The binder covered a mostly helical surface of the SKP1 component POZ domain-containing protein from Marchantiales, where nonpolar side chains lay among polar and charged ones. It was a minibinder of 80 residues. Every structure and change in binding described here came from a computational model assessing predicted interfaces, and none was measured.

Target sequence: MGELQFQSQYRARVKEHKPIILKTRDHDLLEVDEDVAYECLTIQAMSKQLGPKNDPPVRVFMVPLSTKLLKSIIDYCKFQVEWREFVHDNPSESQKAKLKAWDAQYEKLDFNSICDLLLAASYMDVPAMTKMLSKLASTRMPRGAKENRKDPKGDGSSTQSS

Starting binder: MSSKIKEFKKLIKKEMSDILNSSSSNPEEIQEKIIRIFEFREDLLEKKEFEKLLEENPEFVDFFINYLQKAIKKLKKKLL

Structure prediction before any mutation:
């Protein structure tokens, strides 16, 4: 009984770790836990294409992202995995503050960086990240915005306010 | 201004068309085409003129992102 249960626990631990290796455009290798990697629906689909009967202990998928962009995507996915546990437990004020601080980091990015991440998140198919970045890109457009900005045309010229 | 946006739209459309129409279906070639799309995006975003047009024109942002996403989606369907 004890030896059989010990061997079963050991095998379960090895299978639970089931790492996914993501090879970047820069030829770097990132090891990612399966649950985090599966937040990227593209990776989940690639893994499904391997088929359950040919599921090797280490899976390697190439992604057409720089290492920097991929790390940013994976960091978001790690937070999403952690946040799901918070939602199940009705988040505390401390956990709500952590969520707001997490979102605020993306509000600090320049527009070019937001566009880079948005396209990368779209490729990896991280729906929540894509939705958040799309909204952020729209609200970071102060000129040419529809009527939500209501630029009052104070003097008809752009003030350099230097 | 409008003519600069039209010029960039034409460039984006042609590059995506060239990438999509040149395809065979082997997975390594499809991945390479997706990499070309990301490299094209990076090259365009390094141009200060292009970046400024995006910042000033939200409809152009929508076009740029959606057009590249559409091309990537088509290639992903062949990959997956």
């Amino acid at each position: 009984m004890g030896e059989l249960q010990f061997q079963s626990q050991y095998r379960a631990r090895v299978k639970e770790h089931k790492p996914i290796i993501l090879k970047t455009r820069d030829h770097d290798l990132l090891e990612v836990d399966e649950d985090v990697a599966y937040e990227c629906l593209t990776i989940q689909a690639m893994s499904k294409q391997l088929g359950p009967k040919n599921d090797p202990p280490v899976r390697v998928f190439m992604v057409p992202l720089s290492t920097k962009l991929l790390k940013s995507i994976i960091d978001y996915c790690k937070f999403q995995v952690e946040w799901r546990e918070f939602v199940h437990d009705n988040p505390s004020e401390s956990q709500k503050a952590k969520l707001k601080a997490w979102d605020a980091q993306y509000e600090k990015l320049d527009f070019n960086s937001i566009c880079d991440l948005l396209l990368a998140a779209s490729y990896m198919d991280v729906p929540a990240m894509t939705k958040m970045l799309s909204k952020l890109a729209s609200t970071r457009m102060p000129r040419g915005a529809k009527e939500n900005r209501k630029d009052p045309k104070g003097d008809g010229s752009s003030t350099q306010s230097s | 201004m409008s003519s600069k946006i039209k010029e960039f739209k034409k460039l984006i459309k042609k590059e995506m068309s060239d990438i999509l129409n040149s395809s065979s279906s082997n997975p390594e070639e499809i991945q390479e085409k997706i990499i070309r799309i990301f490299e094209f995006r990076e090259d365009l975003l390094e141009k200060k003129e292009f970046e400024k047009l995006l910042e000033e024109n939200p409809e152009f942002v929508d076009f740029f992102i959606n057009y590249l996403q559409k091309a990537i989606k088509k290639l992903k369907k062949k990959l997956l």

From binder helix 2, I34 and I35 lay against target P64, F38 nestled among target L65, L119, A120 and Y123, and R41 formed a salt bridge with target D116. Binder helix 4 ran from target F111 past L119 to Y123 and T42, and the terminal L80 reached target A45 and M46.

## Candidate 1

The predicted verdict on E55Y/N57F was much weaker binding than the starting design. Binder E55 had only grazed target F111 and M141, and N57, in a loop, had no stable partner. With two aromatic rings replacing these polar groups, the binder could not be placed reliably, so the contacts offered no explanation.

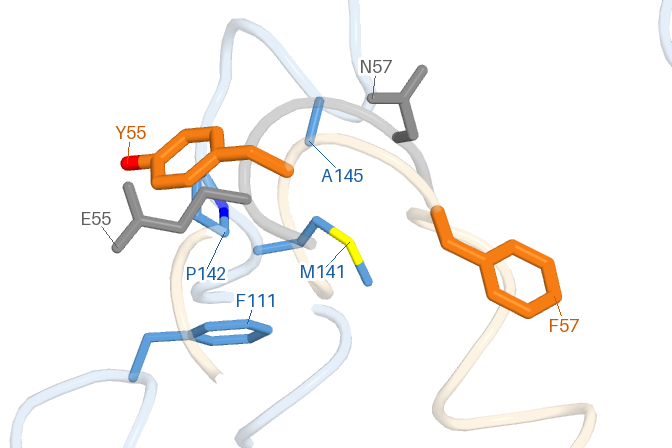
E55Y/N57F near target F111, M141 and P142, with old side chains gray, new ones orange and target residues blue. Here and below, any dashes link polar atoms that lie close in one sampled model; the text goes by what most predictions agree on, which may be fewer bonds.

## Candidate 2

When E55K was applied to the starting design, predicted binding stayed about flat. This helix 3 position traded glancing contacts with target F111 and M141 for an equally faint one with P142. Its charge probably mattered little at the edge of the interface.

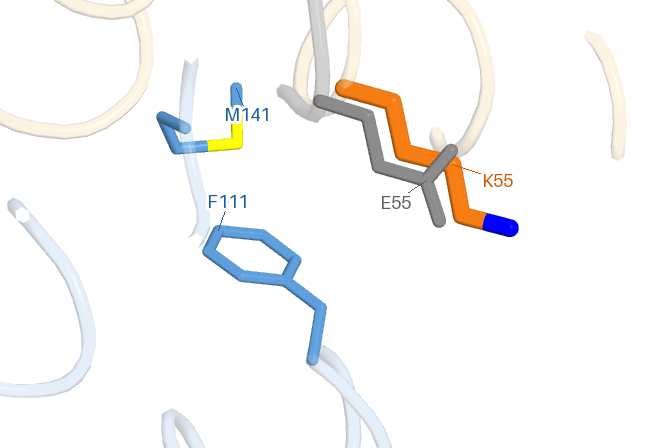
E55K beside target F111 and M141.

## Candidate 3

Introducing L79V gave a steep decline in predicted binding. Binder L79, at the end of helix 4, had merely brushed target M46, Q49 and Y123, yet the variant had no dependable bound arrangement. Valine's shorter reach and poorer fit to helices may have contributed, but such light contacts did not explain the size of the loss.

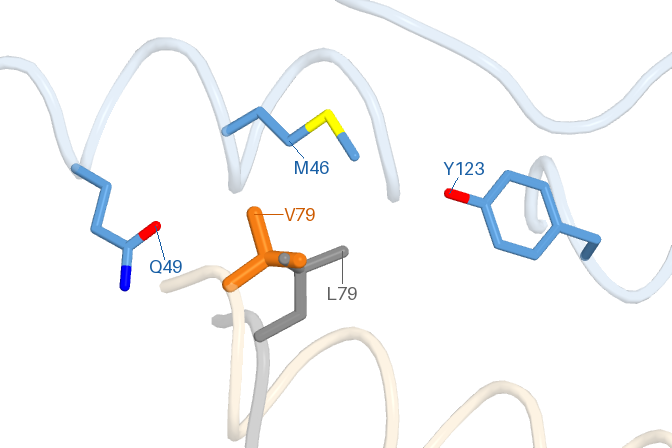
L79V laid onto the earlier design's pose, with target M46, Q49 and Y123.

## Candidate 4

Following I72L/K76I, the binder was predicted to hold the target less tightly than the starting design. In helix 4, L72 preserved the contacts with target L119 and Y123. I76 still touched Y123 but, lacking lysine's amino group, lost the hydrogen bonds to target T42 and the Y123 backbone. That seemed the likelier cause, though neither substitution was tested alone. A new hydrogen bond from binder R41 to target N112 did not compensate.

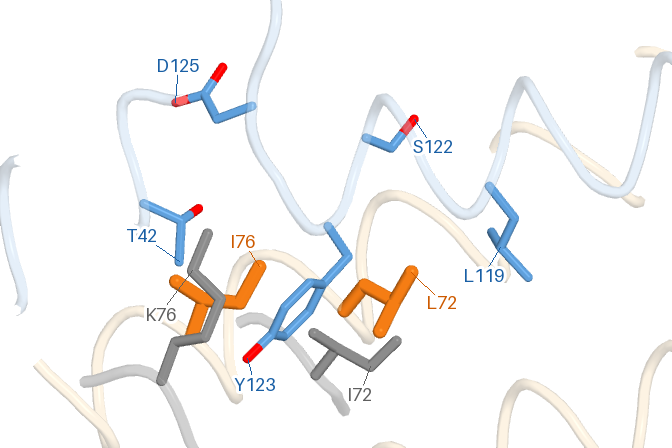
I72L/K76I among target T42, L119, S122, Y123 and D125.

## Candidate 5

Swapped into the starting design, I72V/L80A impaired modelled binding. The smaller V72 still met target L119 and Y123, and binder E55 gained contact with target P142. At the terminus, however, A80 only skimmed target Q49, where L80 had made a backbone hydrogen bond while resting on A45 and M46. Losing this nonpolar cover plausibly hurt, although V72 could have shared the blame.

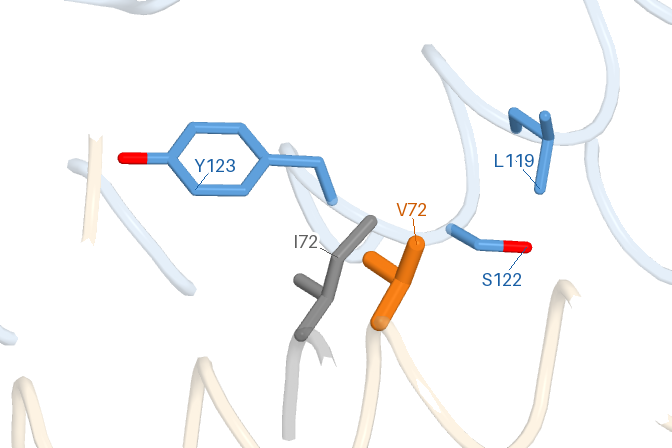
I72V beside target L119, S122 and Y123.

## Candidate 6

For K76F, the computed verdict was far worse binding, with no trustworthy placement on the target. Binder K76 had laid its chain against target T42 and Y123 while hydrogen bonding to both. A rigid phenyl ring cannot supply those bonds, which suggested that nonpolar bulk was not enough here.

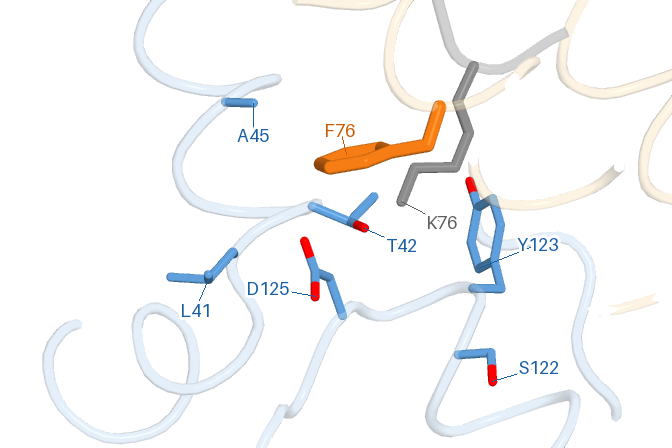
K76F among target L41, T42, A45, Y123 and D125.

## Candidate 7

When F38L/L80Q was applied, predicted binding fell sharply, and the complex could not be modelled with confidence. Binder F38 had occupied the nonpolar patch around target L65 and L119, while L80 had covered target A45 and M46. One substitution removed a ring and the other made the terminal side chain polar, but their effects could not be separated.

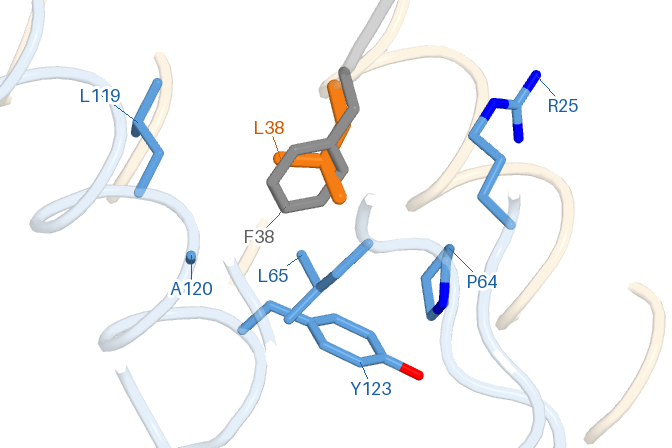
F38L with target P64, L65, L119, A120 and Y123.

## Candidate 8

Introducing K76D brought a large drop in expected binding and left the binder's position uncertain. Aspartate is short and cannot donate lysine's hydrogen bonds to target T42 and the Y123 backbone, and nearby target D125 might have repelled it. Like isoleucine and phenylalanine, it lacked the long reach and positive tip that this site appeared to prefer.

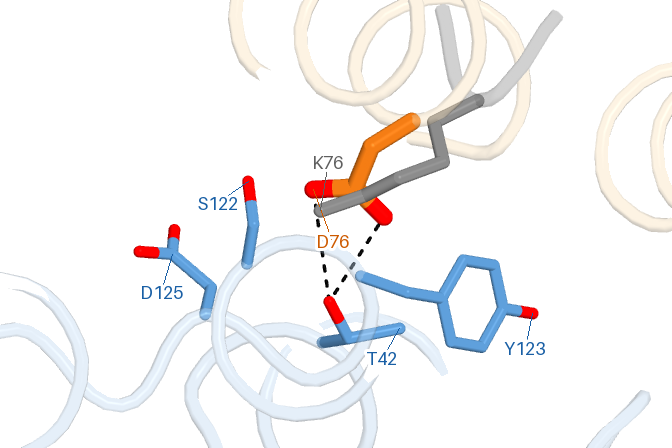
K76D near target T42, S122, Y123 and D125.

## Candidate 9

Following I34V/D62K, the binder was predicted to bind more tightly than the starting design. V34 in helix 2 kept isoleucine's contacts with target P64 and Y123. K62 in helix 4 lightly touched target S138, where aspartate had had no lasting partner. Elsewhere, binder Q31 gained contact with target P64, binder Q69 met target L118, and binder R41 hydrogen bonded to target N112. The helices may have settled more snugly, though neither substitution could be credited alone. Both were carried forward in the best design so far.

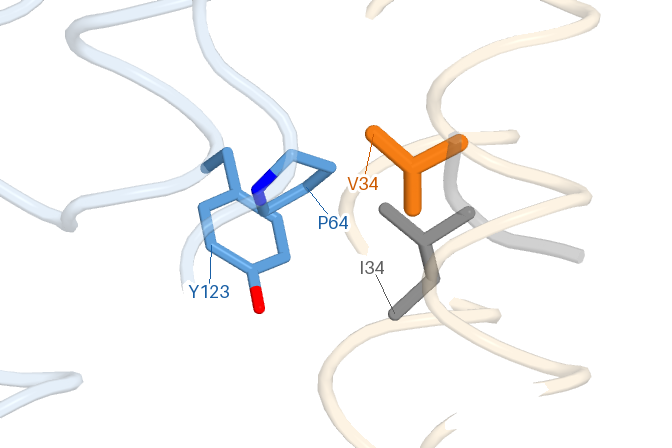
I34V beside target P64 and Y123.

## Candidate 10

Swapped into the best design so far, R41E/L45A left computed binding essentially unaltered and was not kept. In helix 2, E41 still leaned on target L119, but lost the hydrogen bond to target N112 and replaced the D116 salt bridge with a pairing of like charges. A45 hardly reached target N112. Other shifts may have offset these losses: binder F38 gained contacts with target P64 and Y123, and binder E42 no longer sat close to the acidic D116.

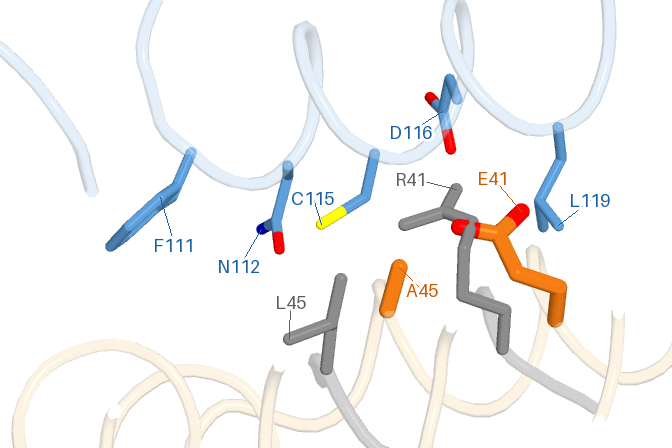
R41E/L45A with target F111, N112, D116 and L119.

## Candidate 11

The predicted verdict on E42Q was improved binding over the best design so far. Binder E42, in helix 2, had originally formed a salt bridge with target R25, but in the I34V/D62K design it lay near target D116. Glutamine, similar in size but neutral, made no persistent contact, so the gain probably came from relieving repulsion. E42Q was carried forward with I34V/D62K.

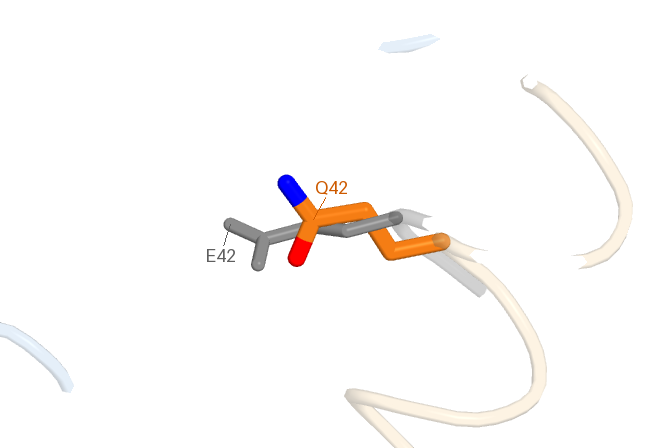
E42Q, with no target residue close enough to be drawn.

## Candidate 12

When K33A was applied to the best design so far, expected binding held roughly level. Neither lysine nor alanine engaged the target from this helix 2 position, which likely explained the tolerance. A few contacts shifted elsewhere, including a new one between binder Q31 and target V63. K33 was retained.

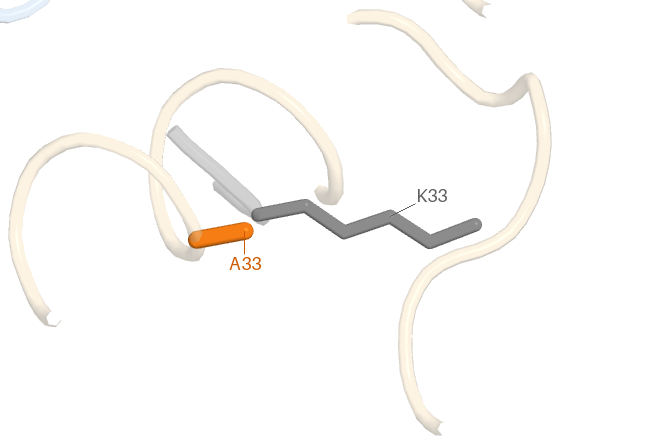
K33A, with no target residue near enough to appear.

## Candidate 13

Introducing L45R produced a decline in modelled binding. Binder L45 had rested against target F111 and N112. Arginine kept N112 and added a salt bridge to target D116, but left the F111 ring. Binder F38 also lost target L69, and binder Q69 lost target L118. The new charge pair apparently did not repay the lost packing.

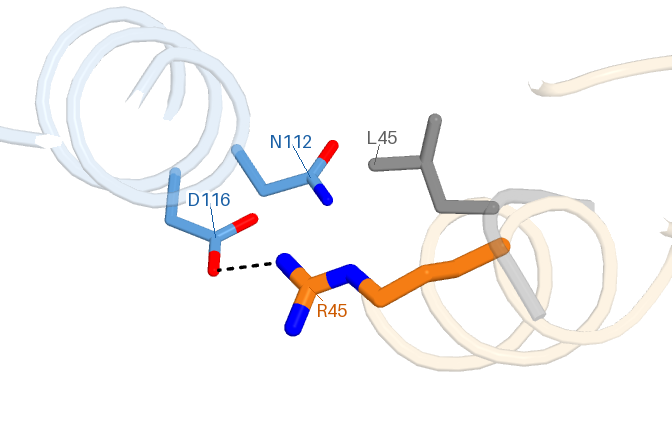
L45R with target N112 and D116, the old binder laid onto the new pose.

## Candidate 14

Following R41Y, the binder was expected to bind less tightly than the best design so far. Tyrosine kept only target L119, giving up arginine's contact with C115, hydrogen bond to N112 and salt bridge to D116. Gains elsewhere, including a hydrogen bond from binder Q42 to target D116, fell short. Since R41E/L45A had been tolerated in an earlier design, the missing salt bridge was probably not the whole explanation, and the bulky ring may have fitted poorly.

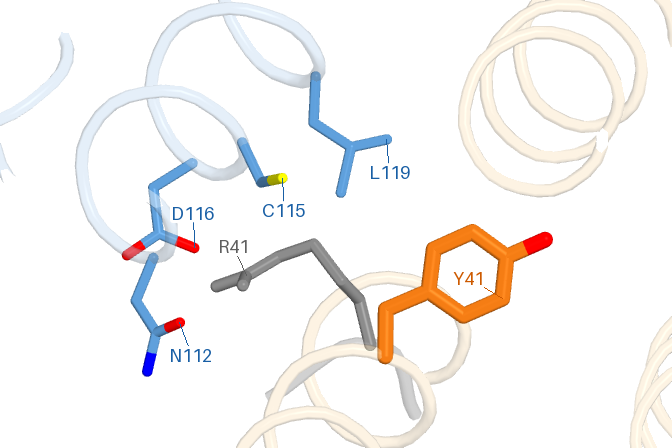
R41Y among target N112, C115, D116 and L119.

## Candidate 15

Swapped into the best design so far, F38Q made little difference to predicted binding and was not adopted. Glutamine kept target L119 but lost the ring's contacts with L65, L69 and A120. Packing shifted elsewhere, with binder I65 moving from target C115 to A137 and binder I72 from target L119 to S122. These contacts did not clearly explain the tolerance, but the ring appeared dispensable in this design.

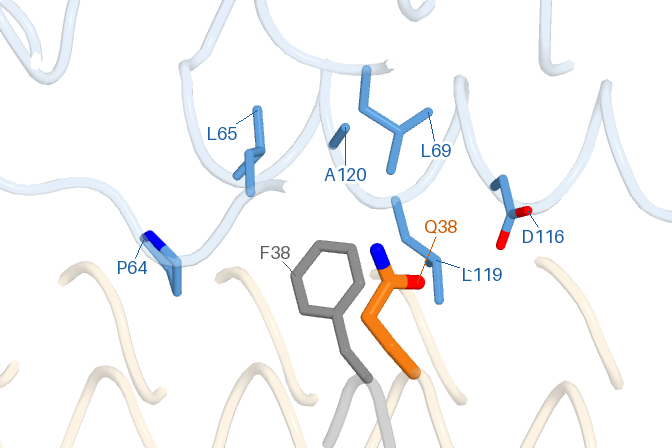
F38Q among target L65, L69, L119 and A120.

## The resulting design

The best design overall carried I34V/E42Q/D62K. It was predicted to bind far better than the start, with a confidently modelled interface.

Final binder: MSSKIKEFKKLIKKEMSDILNSSSSNPEEIQEKVIRIFEFRQDLLEKKEFEKLLEENPEFVKFFINYLQKAIKKLKKKLL

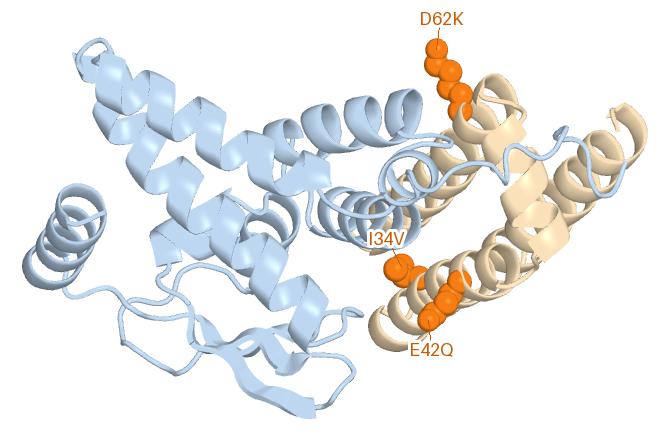
The whole final complex, with the target pale blue, the binder pale orange and side chains that differ from the start as orange spheres.

## What the target wanted

The predictions favored a broad nonpolar face. Binder V34 and I35 covered target P64, binder L45, L54 and V61 gathered around target F111, and binder F38, L68 and I72 met target L119. Valine at 34 was favored together with lysine at 62, while position 38 also accepted glutamine.

The binder's C-terminal end appeared especially sensitive. The predictions favored lysine at 76, hydrogen bonded to target T42 and the Y123 backbone and paired with D125, and leucine at 79 against target M46 and Y123. Leucine also seemed preferable at 80, although it was only changed alongside other positions. Nonpolar or acidic residues at 76 and valine at 79 were choices to avoid.

Near target D116, the predictions favored neutral glutamine over glutamate at binder position 42. Arginine at 41 and leucine at 45 suited this region, though they could be exchanged together for glutamate and alanine. Tyrosine at 41 was disfavored, as was arginine at 45, which gained a salt bridge but gave up nonpolar contact.